Target, a PRC-barrel domain-containing protein from Eubacteriales: MRIGDMKHKEVINTIDGSRLGYVCDVEIDWTTGRVKTLIIPGPSKMMGLFGRELEYVVPWSNIKKVGEDIILVELATEEFLQEAKF

Starting antibody Fv: VH: QVQLQQSGPRLVRPSQTLSLTCAISGDSITSDLTFWSWIRQSPSRGLEWLGRTFYLEEWDNDYAVSVKSRITVNPDTSRNQFTLQLNSVTPEDTALYYCARASGPKEPGKAGYFDYWGQGTLVTVSS VL: QSALTQPASVSGSPGQSITISCTGTSSDVISLNNVNWYQQHPDKAPKVLLYEVSKRPSGVSSRFSGSKSGNTASLTISGLQAEDQADYHCSSPARKEGTVFGGGTKLTVL

Backbone model:
């Protein structure tokens, strides 16, 4: 599977049944070449232009299943919603 | 209006399989972001979530760790119902069993709740 | 055993306010922003009173309110009535257990 294929998959949190949106980026551990996290755009802040946008940062270990059109994740806490980096 | 109707035997011998059915009316078992659960209640443990089945692209299940080795929850789309099978029961499995619907929330990061419950089935496990 | 702890019982007189607590004991798997409360009368299935800590479904009296502080969610019943005598259960989503319920609280109206 290519990383570009993930961008077409909707992320669904099976803990609460919520739709998180589509993967927009991934973090890779440069030294091992392994995927560390999936990045999904979060809710907009009031002034996203000058403030950082929010994003869901989903560790690879929280992925339950990768389907054809969906990715199932298990996120129990709000700590996975963070301000976007660079 | 959504209604959940339970059926199944009320007495089961130790080491056998407990089997219950939950028939759904007023909704489809394949409804989007909807989770079909089994929950039991006993004086010693209170309410205890056992597991669920749900349809997202394909059928999937989640089971409580305490029963994961013995439980199966199966959908039956042709009859619009789902079943609980709990293998190798002991008297500790004596409880009031409920099926319940948990609808997914419409907004990300928001949890659903159990909005419809079956009538309950008291299952006794004894010789 | 449960990651959510409730008092076993509470009591109050008609017209008074009472509060039932629900305290999380496993912070890495419990979301206190998603605590639900259920009322259960004898021989009946539970019925949702509150969801997302403090939101009321249509048809639930405003006498029922919810809040949270730190690791504790609270259900408050104001203007206590005889019909409020029931068991009350909190619940929360949990990563490895689907849904976790508190041990339940028996409310007695004196």
């Amino acid at each position: 599977m290519r990383i570009g294929d993930m961008k077409h998959k909707e992320v669904i949190n099976t803990i609460d049944g919520s739709r998180l949106g589509y993967v927009c980026d991934v973090e890779i551990d440069w030294t091992t070449g392994r995927v560390k996290t999936l990045i999904i755009p979060g809710p907009s802040k009031m002034m996203g232009l000058f403030g950082r946008e929010l994003e869901y940062v989903v560790p690879w270990s929280n992925i339950k299943k990768v389907g054809e059109d969906i990715i199932l994740v298990e996120l129990a806490t709000e700590e996975f919603l963070q301000e976007a980096k660079f | 209006q959504v209604q959940l109707q339970q059926s199944g035997p009320r007495l089961v011998r130790p080491s056998q399989t407990l089997s219950l059915t939950c028939a759904i009316s007023g909704d489809s078992i394949t409804s989007d972001l909807t989770f079909w659960s089994w929950i039991r209640q006993s004086p010693s443990r209170g309410l205890e979530w056992l597991g669920r089945t749900f349809y997202l692209e394909e059928w999937d299940n989640d089971y409580a760790v305490s029963v994961k080795s013995r439980i199966t929850v199966n959908p039956d789309t042709s009859r619009n119902q789902f079943t609980l099978q709990l293998n190798s029961v002991t008297p500790e499995d004596t409880a009031l069993y409920y099926c319940a619907r948990a609808s997914g929330p419409k907004e990300p990061g928001k949890a659903g709740y159990f909005d419809y419950w079956g009538q309950g089935t008291l299952v006794t496990v004894s010789s | 055993q449960s990651a959510l702890t409730q008092p076993a019982s509470v009591s109050g007189s008609p017209g008074q306010s009472i509060t039932i607590s629900c305290t999380g004991t496993s912070s890495d798997v419990i979301s206190l922003n998603n605590v639900n409360w259920y009322q259960q009368h004898p021989d009946k299935a539970p019925k949702v009173l509150l969801y997302e800590v403090s939101k009321r479904p249509s048809g639930v009296s405003s006498r029922f309110s919810g809040s949270k502080s730190g690791n504790t969610a609270s259900l408050t019943i104001s203007g206590l009535q005889a019909e409020d005598q029931a068991d009350y259960h909190c619940s929360s989503p949990a990563r490895k257990e689907g849904t976790v319920f508190g041990g339940g609280t028996k409310l007695t109206v004196l």

Binder residues carry H: or L: for the heavy or light chain, and target residues have no prefix. Numbering runs sequentially along each chain and follows no antibody scheme. All structures and effects on binding here come from a prediction model, not from experiments.

The site spans the target's strand and loop residues from E10 to L20 and from K64 to E78. It mixes nonpolar side chains (I12, I15, I70, L72) with basic ones (R19, K64, K65) and several acids. At the start, CDR-H1 lies against I12, G17 and R19, CDR-H2 reaches T14, K65 and E68 to I70, CDR-H3 meets S18 and L20, and CDR-L1 hydrogen bonds to E78.

## Variant 1

H:G104K puts a lysine in CDR-H3, where the glycine grazes G17. The variant ranks lower than the starting design. It has no reliable pose, so poor room for a long side chain is only a guess.

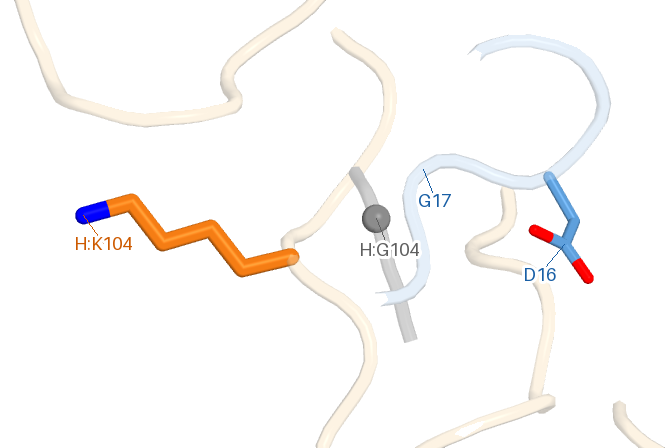
H:G104K near D16 and G17, with the old side chain in gray, the new one in orange and target residues in blue. These views use one predicted model apiece and draw its polar contacts as dashes; the text goes by what most predictions agree on, which may be fewer bonds.

## Variant 2

H:L33W replaces a CDR-H1 leucine resting on I12 and R19, while H:G109K and H:A111R change CDR-H3 residues that brush D16. The set is predicted to be harmful. The complex cannot be placed with confidence, and any of the three enlarged side chains could be responsible.

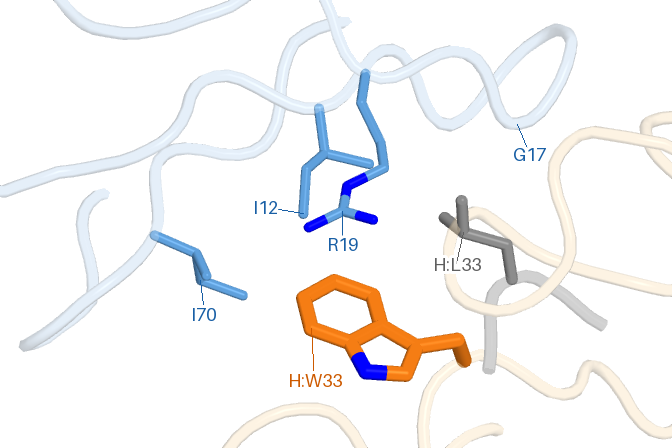
H:L33W with I12, G17, R19 and I70.

## Variant 3

H:L33Y and H:L56R (CDR-H2) replace two leucines that contact I12, and L:R95G removes a CDR-L3 side chain skimming I15, S61, N62 and E74. This variant comes out behind in the prediction. Its pose is uncertain, though disturbed packing around I12 is one possible cause.

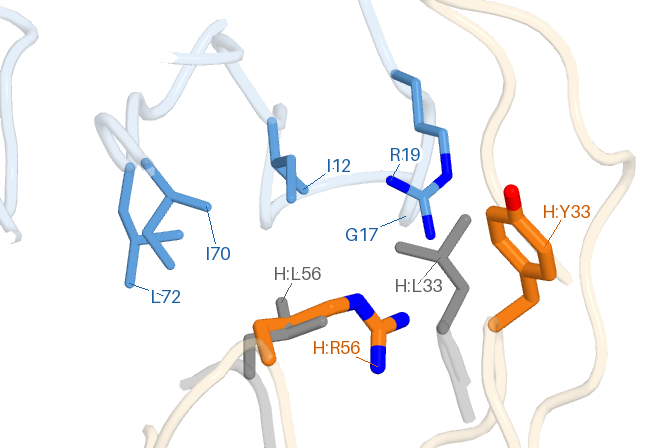
H:L33Y and H:L56R laid onto the earlier pose, near I12, R19, I70 and L72.

## Variant 4

H:D32Y changes the CDR-H1 aspartate that forms a salt bridge with R19. Predicted affinity increases, and this becomes the working design. The tyrosine hydrogen bonds to E10 and lies against I12. Elsewhere, H:E58 gains packing with K65 and H:L56 loses it with I12. A ring that covers nonpolar surface and ends in a hydroxyl appears to be worth more here than the salt bridge.

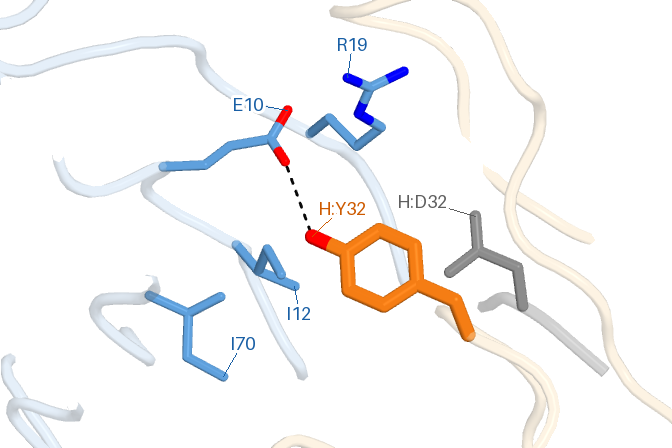
H:D32Y with E10, I12, R19 and I70.

## Variant 5

H:L33F alone swaps the leucine on I12 and R19 for an aromatic residue. The result is expected to be a far weaker binder. No dependable pose emerges. Phenylalanine is also nonpolar, so size or shape is the likely problem, which fits variants 2 and 3.

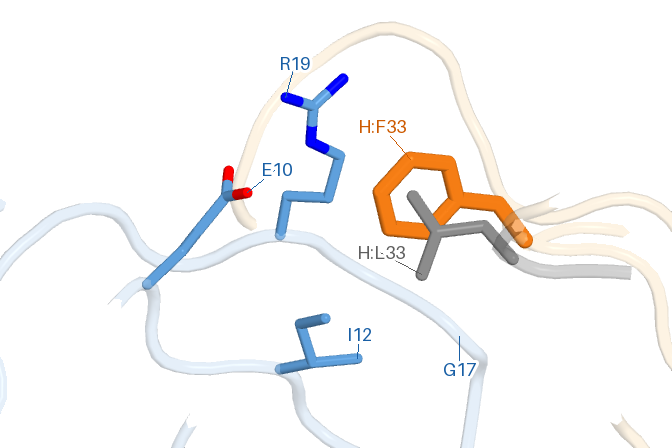
H:L33F beside E10, I12, G17 and R19.

## Variant 6

H:L33V shortens the same leucine. In CDR-H3, H:P108S and H:K110S change residues in slight contact with R19 and with G17 to R19, respectively. The variant ranks higher, and all three mutations enter the working design.

Valine keeps the I12 and R19 contacts, and both serines stay peripheral. H:Y32 gains packing with E10, R19 and I70, while H:D60 loses its salt bridge to K65. A smaller neighbour may let the tyrosine settle in, but no single mutation can take the credit.

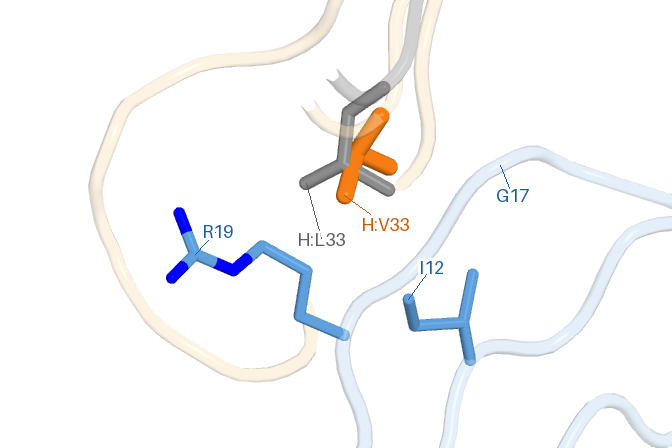
H:L33V with I12, G17 and R19.

## Variant 7

H:Y32H replaces the tyrosine that bonds to E10 and covers I12, R19 and I70. Predicted affinity decreases. Histidine hydrogen bonds to R19 but keeps neither the packing nor the E10 bond, probably because its smaller, more polar ring cannot span the patch.

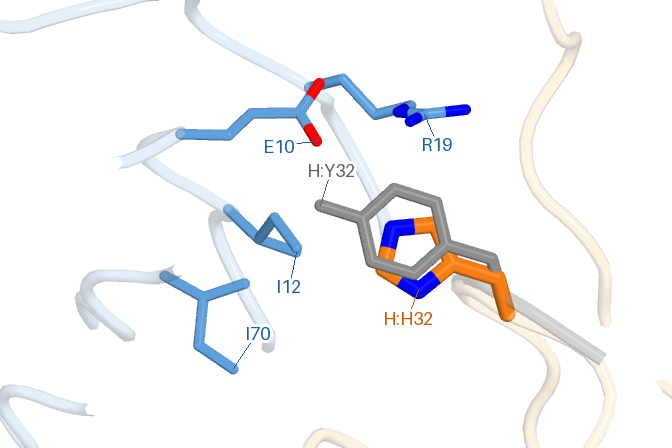
H:Y32H among E10, I12, R19 and I70.

## Variant 8

H:R52T removes the CDR-H2 arginine that hydrogen bonds to the T14 backbone. The mutation is predicted to be very harmful. The model gives no trustworthy pose, but threonine is plausibly too short to reach that backbone.

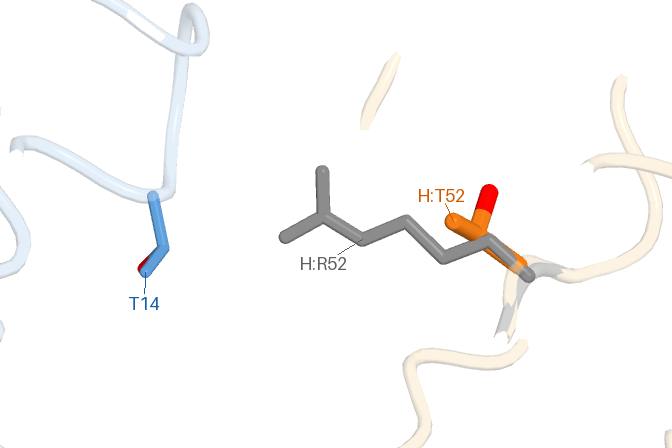
H:R52T laid onto the earlier pose, with T14.

## Variant 9

L:N33D changes a CDR-L1 asparagine that touches and hydrogen bonds to E78. The variant ranks lower. Aspartate stays against E78 without the bond, while L:S31 gains a bond to the A76 backbone and H:L56 loses its packing with L72. Trading a hydrogen bond donor for a negative charge beside a glutamate is the likely cost.

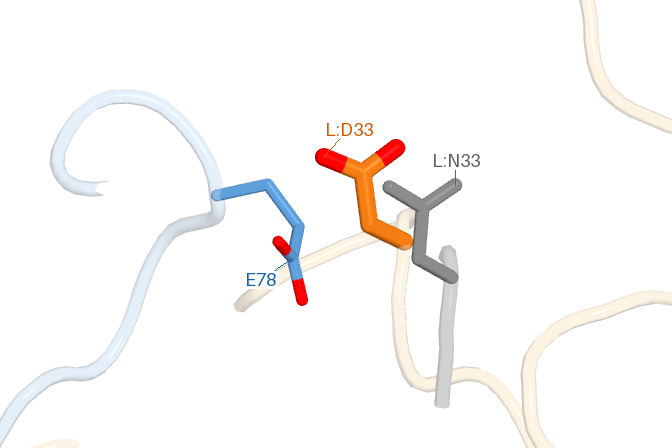
L:N33D next to E78.

## Variant 10

H:A102F enlarges a CDR-H3 alanine that has no consistent target contact. It comes out ahead in the prediction and joins the working design. The ring rests on D16, H:V33 gains contact with G17 and H:F35 with T14, and the H:D60 salt bridge to K65 returns. Phenylalanine seems to fill unused space beside the D16 loop.

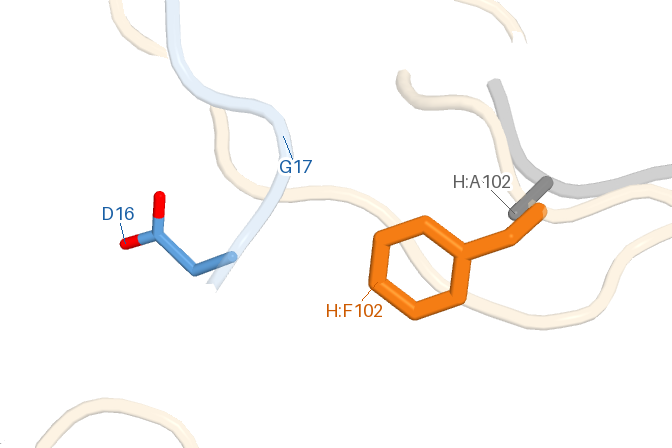
H:A102F with D16 and G17.

## Variant 11

L:P93L replaces a CDR-L3 proline lying against I15 and D16. The change is predicted to be harmless but brings no gain, so proline stays. Leucine keeps both contacts, suggesting that either nonpolar residue serves. Elsewhere, gains such as an L:N33 bond to E78 may offset losses such as the H:D60 bridge to K65.

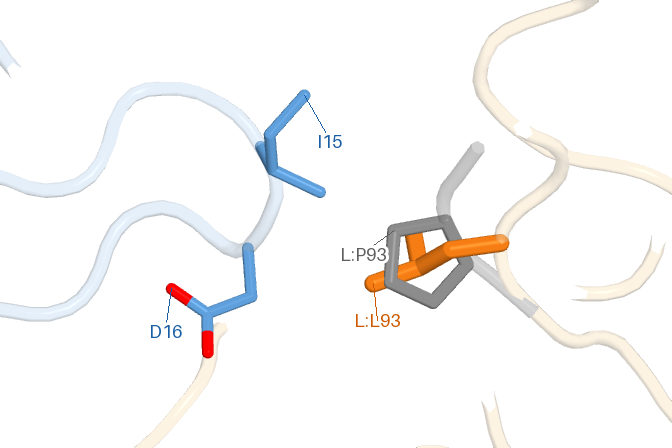
L:P93L with I15 and D16.

## Variant 12

L:I30G strips a CDR-L1 side chain that only brushes T77. Predicted affinity is about unchanged, and the working design stands. Glycine makes no lasting contact, so the isoleucine probably adds little. The H:F35 contact with T14 and the H:D60 bridge to K65 drop out at no evident cost.

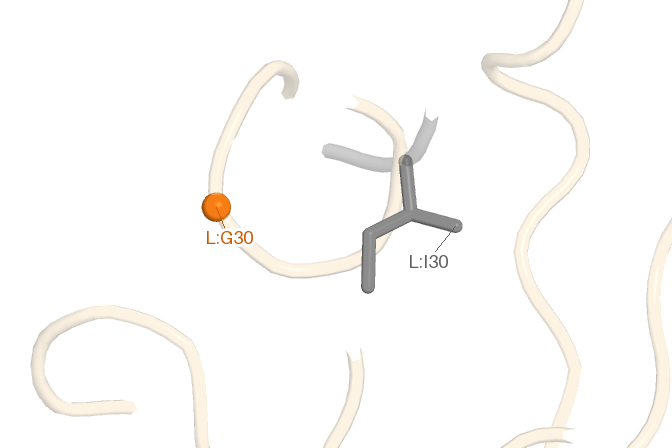
L:I30G, with the old binder laid onto the new pose and no target residue close enough to draw.

## Variant 13

L:I30L puts leucine in place of the same isoleucine near T77. It ranks about level and is not kept. Leucine also finds no stable contact, consistent with a position at the rim of the interface.

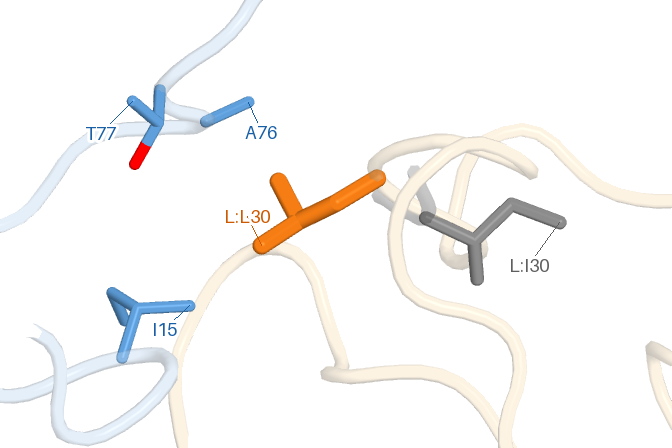
L:I30L with I15, A76 and T77.

## Variant 14

H:Y32R replaces the tyrosine on E10, I12, R19 and I70. With it, H:L56V shortens the leucine on I12 and L72, and L:P93A replaces the proline on I15 and D16. Predicted affinity decreases sharply.

The arginine merely grazes I70, the valine contacts I70 and L72 but not I12, and the alanine keeps only I15. Losing the tyrosine's contacts is a likely contributor, given variant 7, though the three effects are not separated.

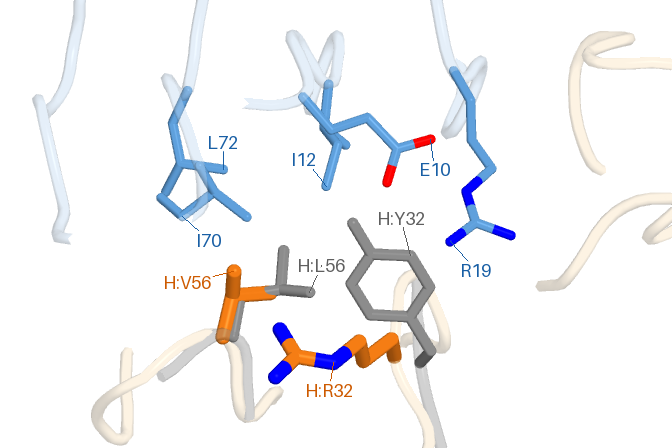
H:Y32R and H:L56V with E10, I12, R19, I70 and L72.

## Variant 15

H:V33W changes the valine on I12, G17 and R19, H:R52K the arginine bonded to T14, and L:R95T the arginine now resting on A76. The variant falls far behind in the prediction.

Tryptophan bonds to the G17 backbone and lies along G17 to R19, giving up I12, while H:Y32 loses R19. Lysine keeps the T14 bond, and threonine only skims I15 and A76. Bulk at H:33 may again disturb the packing, but the other mutations could share the cost.

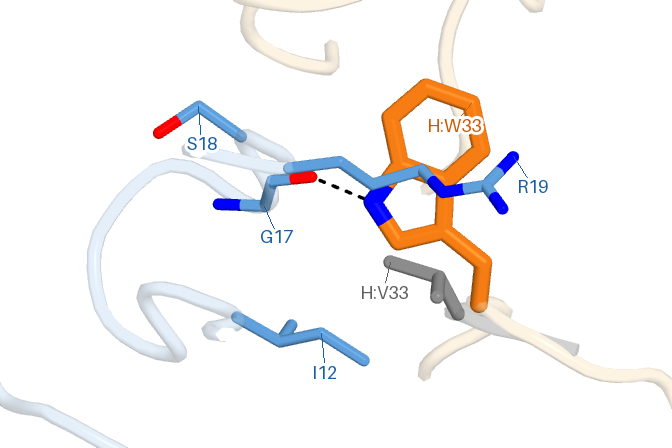
H:V33W with I12, G17, S18 and R19.

## Variant 16

H:R52Y and L:R95N replace the arginines on T14 and A76, and L:V29F changes a CDR-L1 valine in faint contact with T77. This is expected to be a weaker binder. Tyrosine still bonds to the T14 backbone, phenylalanine has no regular contact, and asparagine leaves A76 and just brushes I15. Lost A76 packing may matter, or tyrosine may be an imperfect substitute for arginine; the contacts do not decide between them.

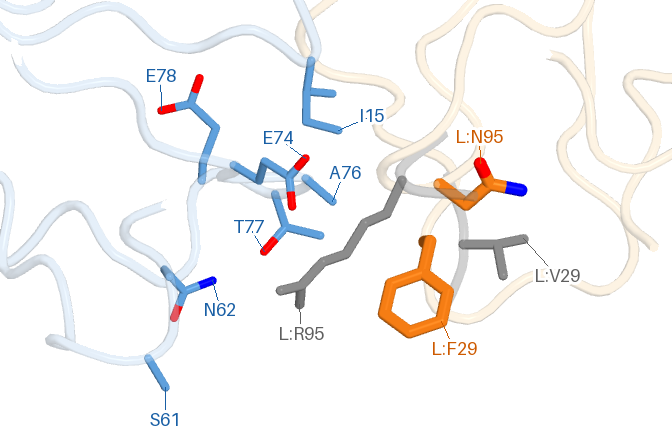
L:R95N and L:V29F with target residues including I15, A76 and T77.

## Variant 17

H:S110T changes the serine skimming G17 and S18, H:G112A a CDR-H3 glycine whose backbone bonds to that of D16, and L:I30L the isoleucine near T77. Together they are predicted to be harmless, with no gain, and none is carried forward. Alanine keeps the backbone bond and contacts G17, while the other two stay marginal. H:V33 loses G17 and H:D60 its K65 bridge, so the changes may cancel.

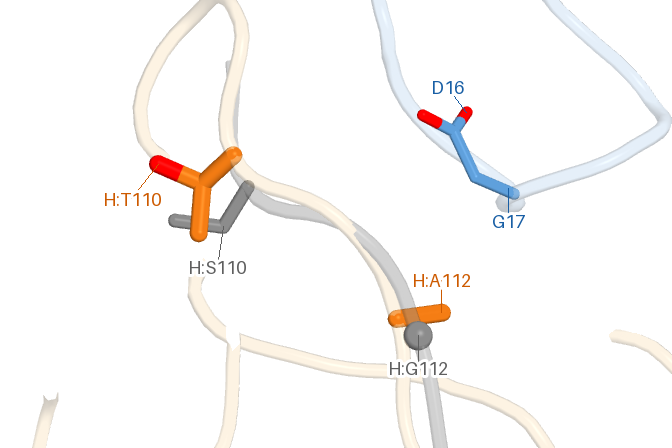
H:G112A and H:S110T with D16 and G17.

## Variant 18

L:D28L replaces a CDR-L1 aspartate that just reaches T77. The variant comes out even in the prediction and is set aside. Leucine has no persistent target contact, although L:N33 gains a bond to E78. This position probably lies too far out for its charge to matter much.

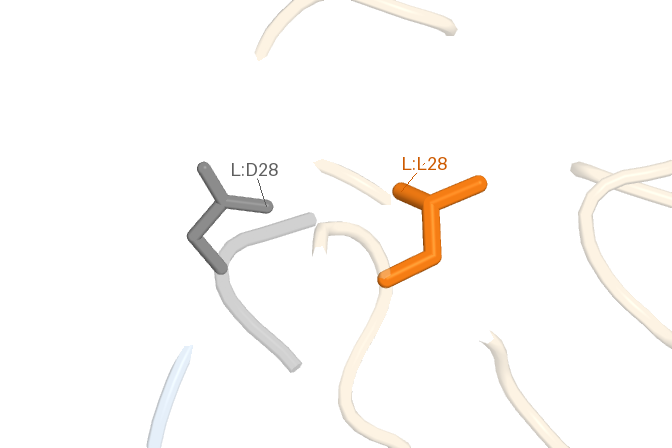
L:D28L, with the old binder laid onto the new pose and no target residue near enough to show.

## Final design

The best design is variant 10, which carries H:D32Y, H:L33V, H:A102F, H:P108S and H:K110S. It ranks far higher than the start, and its interface is predicted with confidence.

Final sequence: VH: QVQLQQSGPRLVRPSQTLSLTCAISGDSITSYVTFWSWIRQSPSRGLEWLGRTFYLEEWDNDYAVSVKSRITVNPDTSRNQFTLQLNSVTPEDTALYYCARFSGPKESGSAGYFDYWGQGTLVTVSS VL: QSALTQPASVSGSPGQSITISCTGTSSDVISLNNVNWYQQHPDKAPKVLLYEVSKRPSGVSSRFSGSKSGNTASLTISGLQAEDQADYHCSSPARKEGTVFGGGTKLTVL

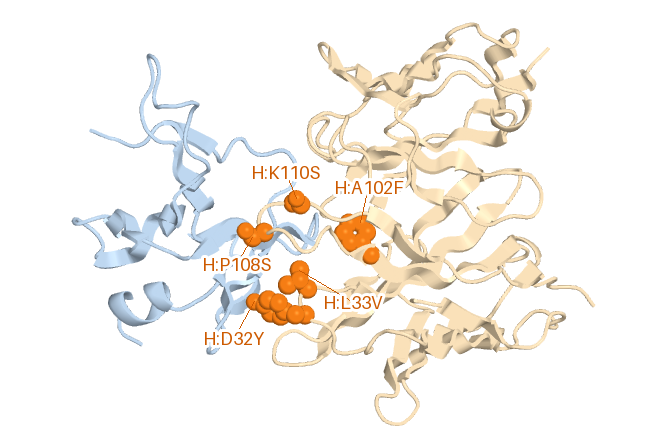
The final complex, with the target in pale blue, the binder in pale orange and side chains that differ from the start as orange spheres.

## What the target wants

The predictions favor close-fitting cover of the surface around I12. Tyrosine at H:32 spans I12, R19 and I70 and bonds to E10, with a compact aliphatic residue beside it at H:33 and leucine at H:56 over I12 and L72. At the T14 to D16 loop, they favor arginine at H:52, long enough to bond to the T14 backbone, and phenylalanine at H:102 against D16.

Other modelled contacts are not tested singly. The backbones of H:G109 and H:G112 pair with those of R19 and D16, L:N34 bonds to D16, and L:R95 rests on A76. The acids H:E58, H:D60 and H:D62 complement the K64 and K65 pair.

The predictions argue against aromatic residues at H:33, aspartate or histidine at H:32 (and probably arginine), a short side chain such as threonine at H:52, lysine at H:104, and an acid at L:33 facing E78. The single mutations at L:28, L:30 and L:93 are tolerated but offer no predicted gain.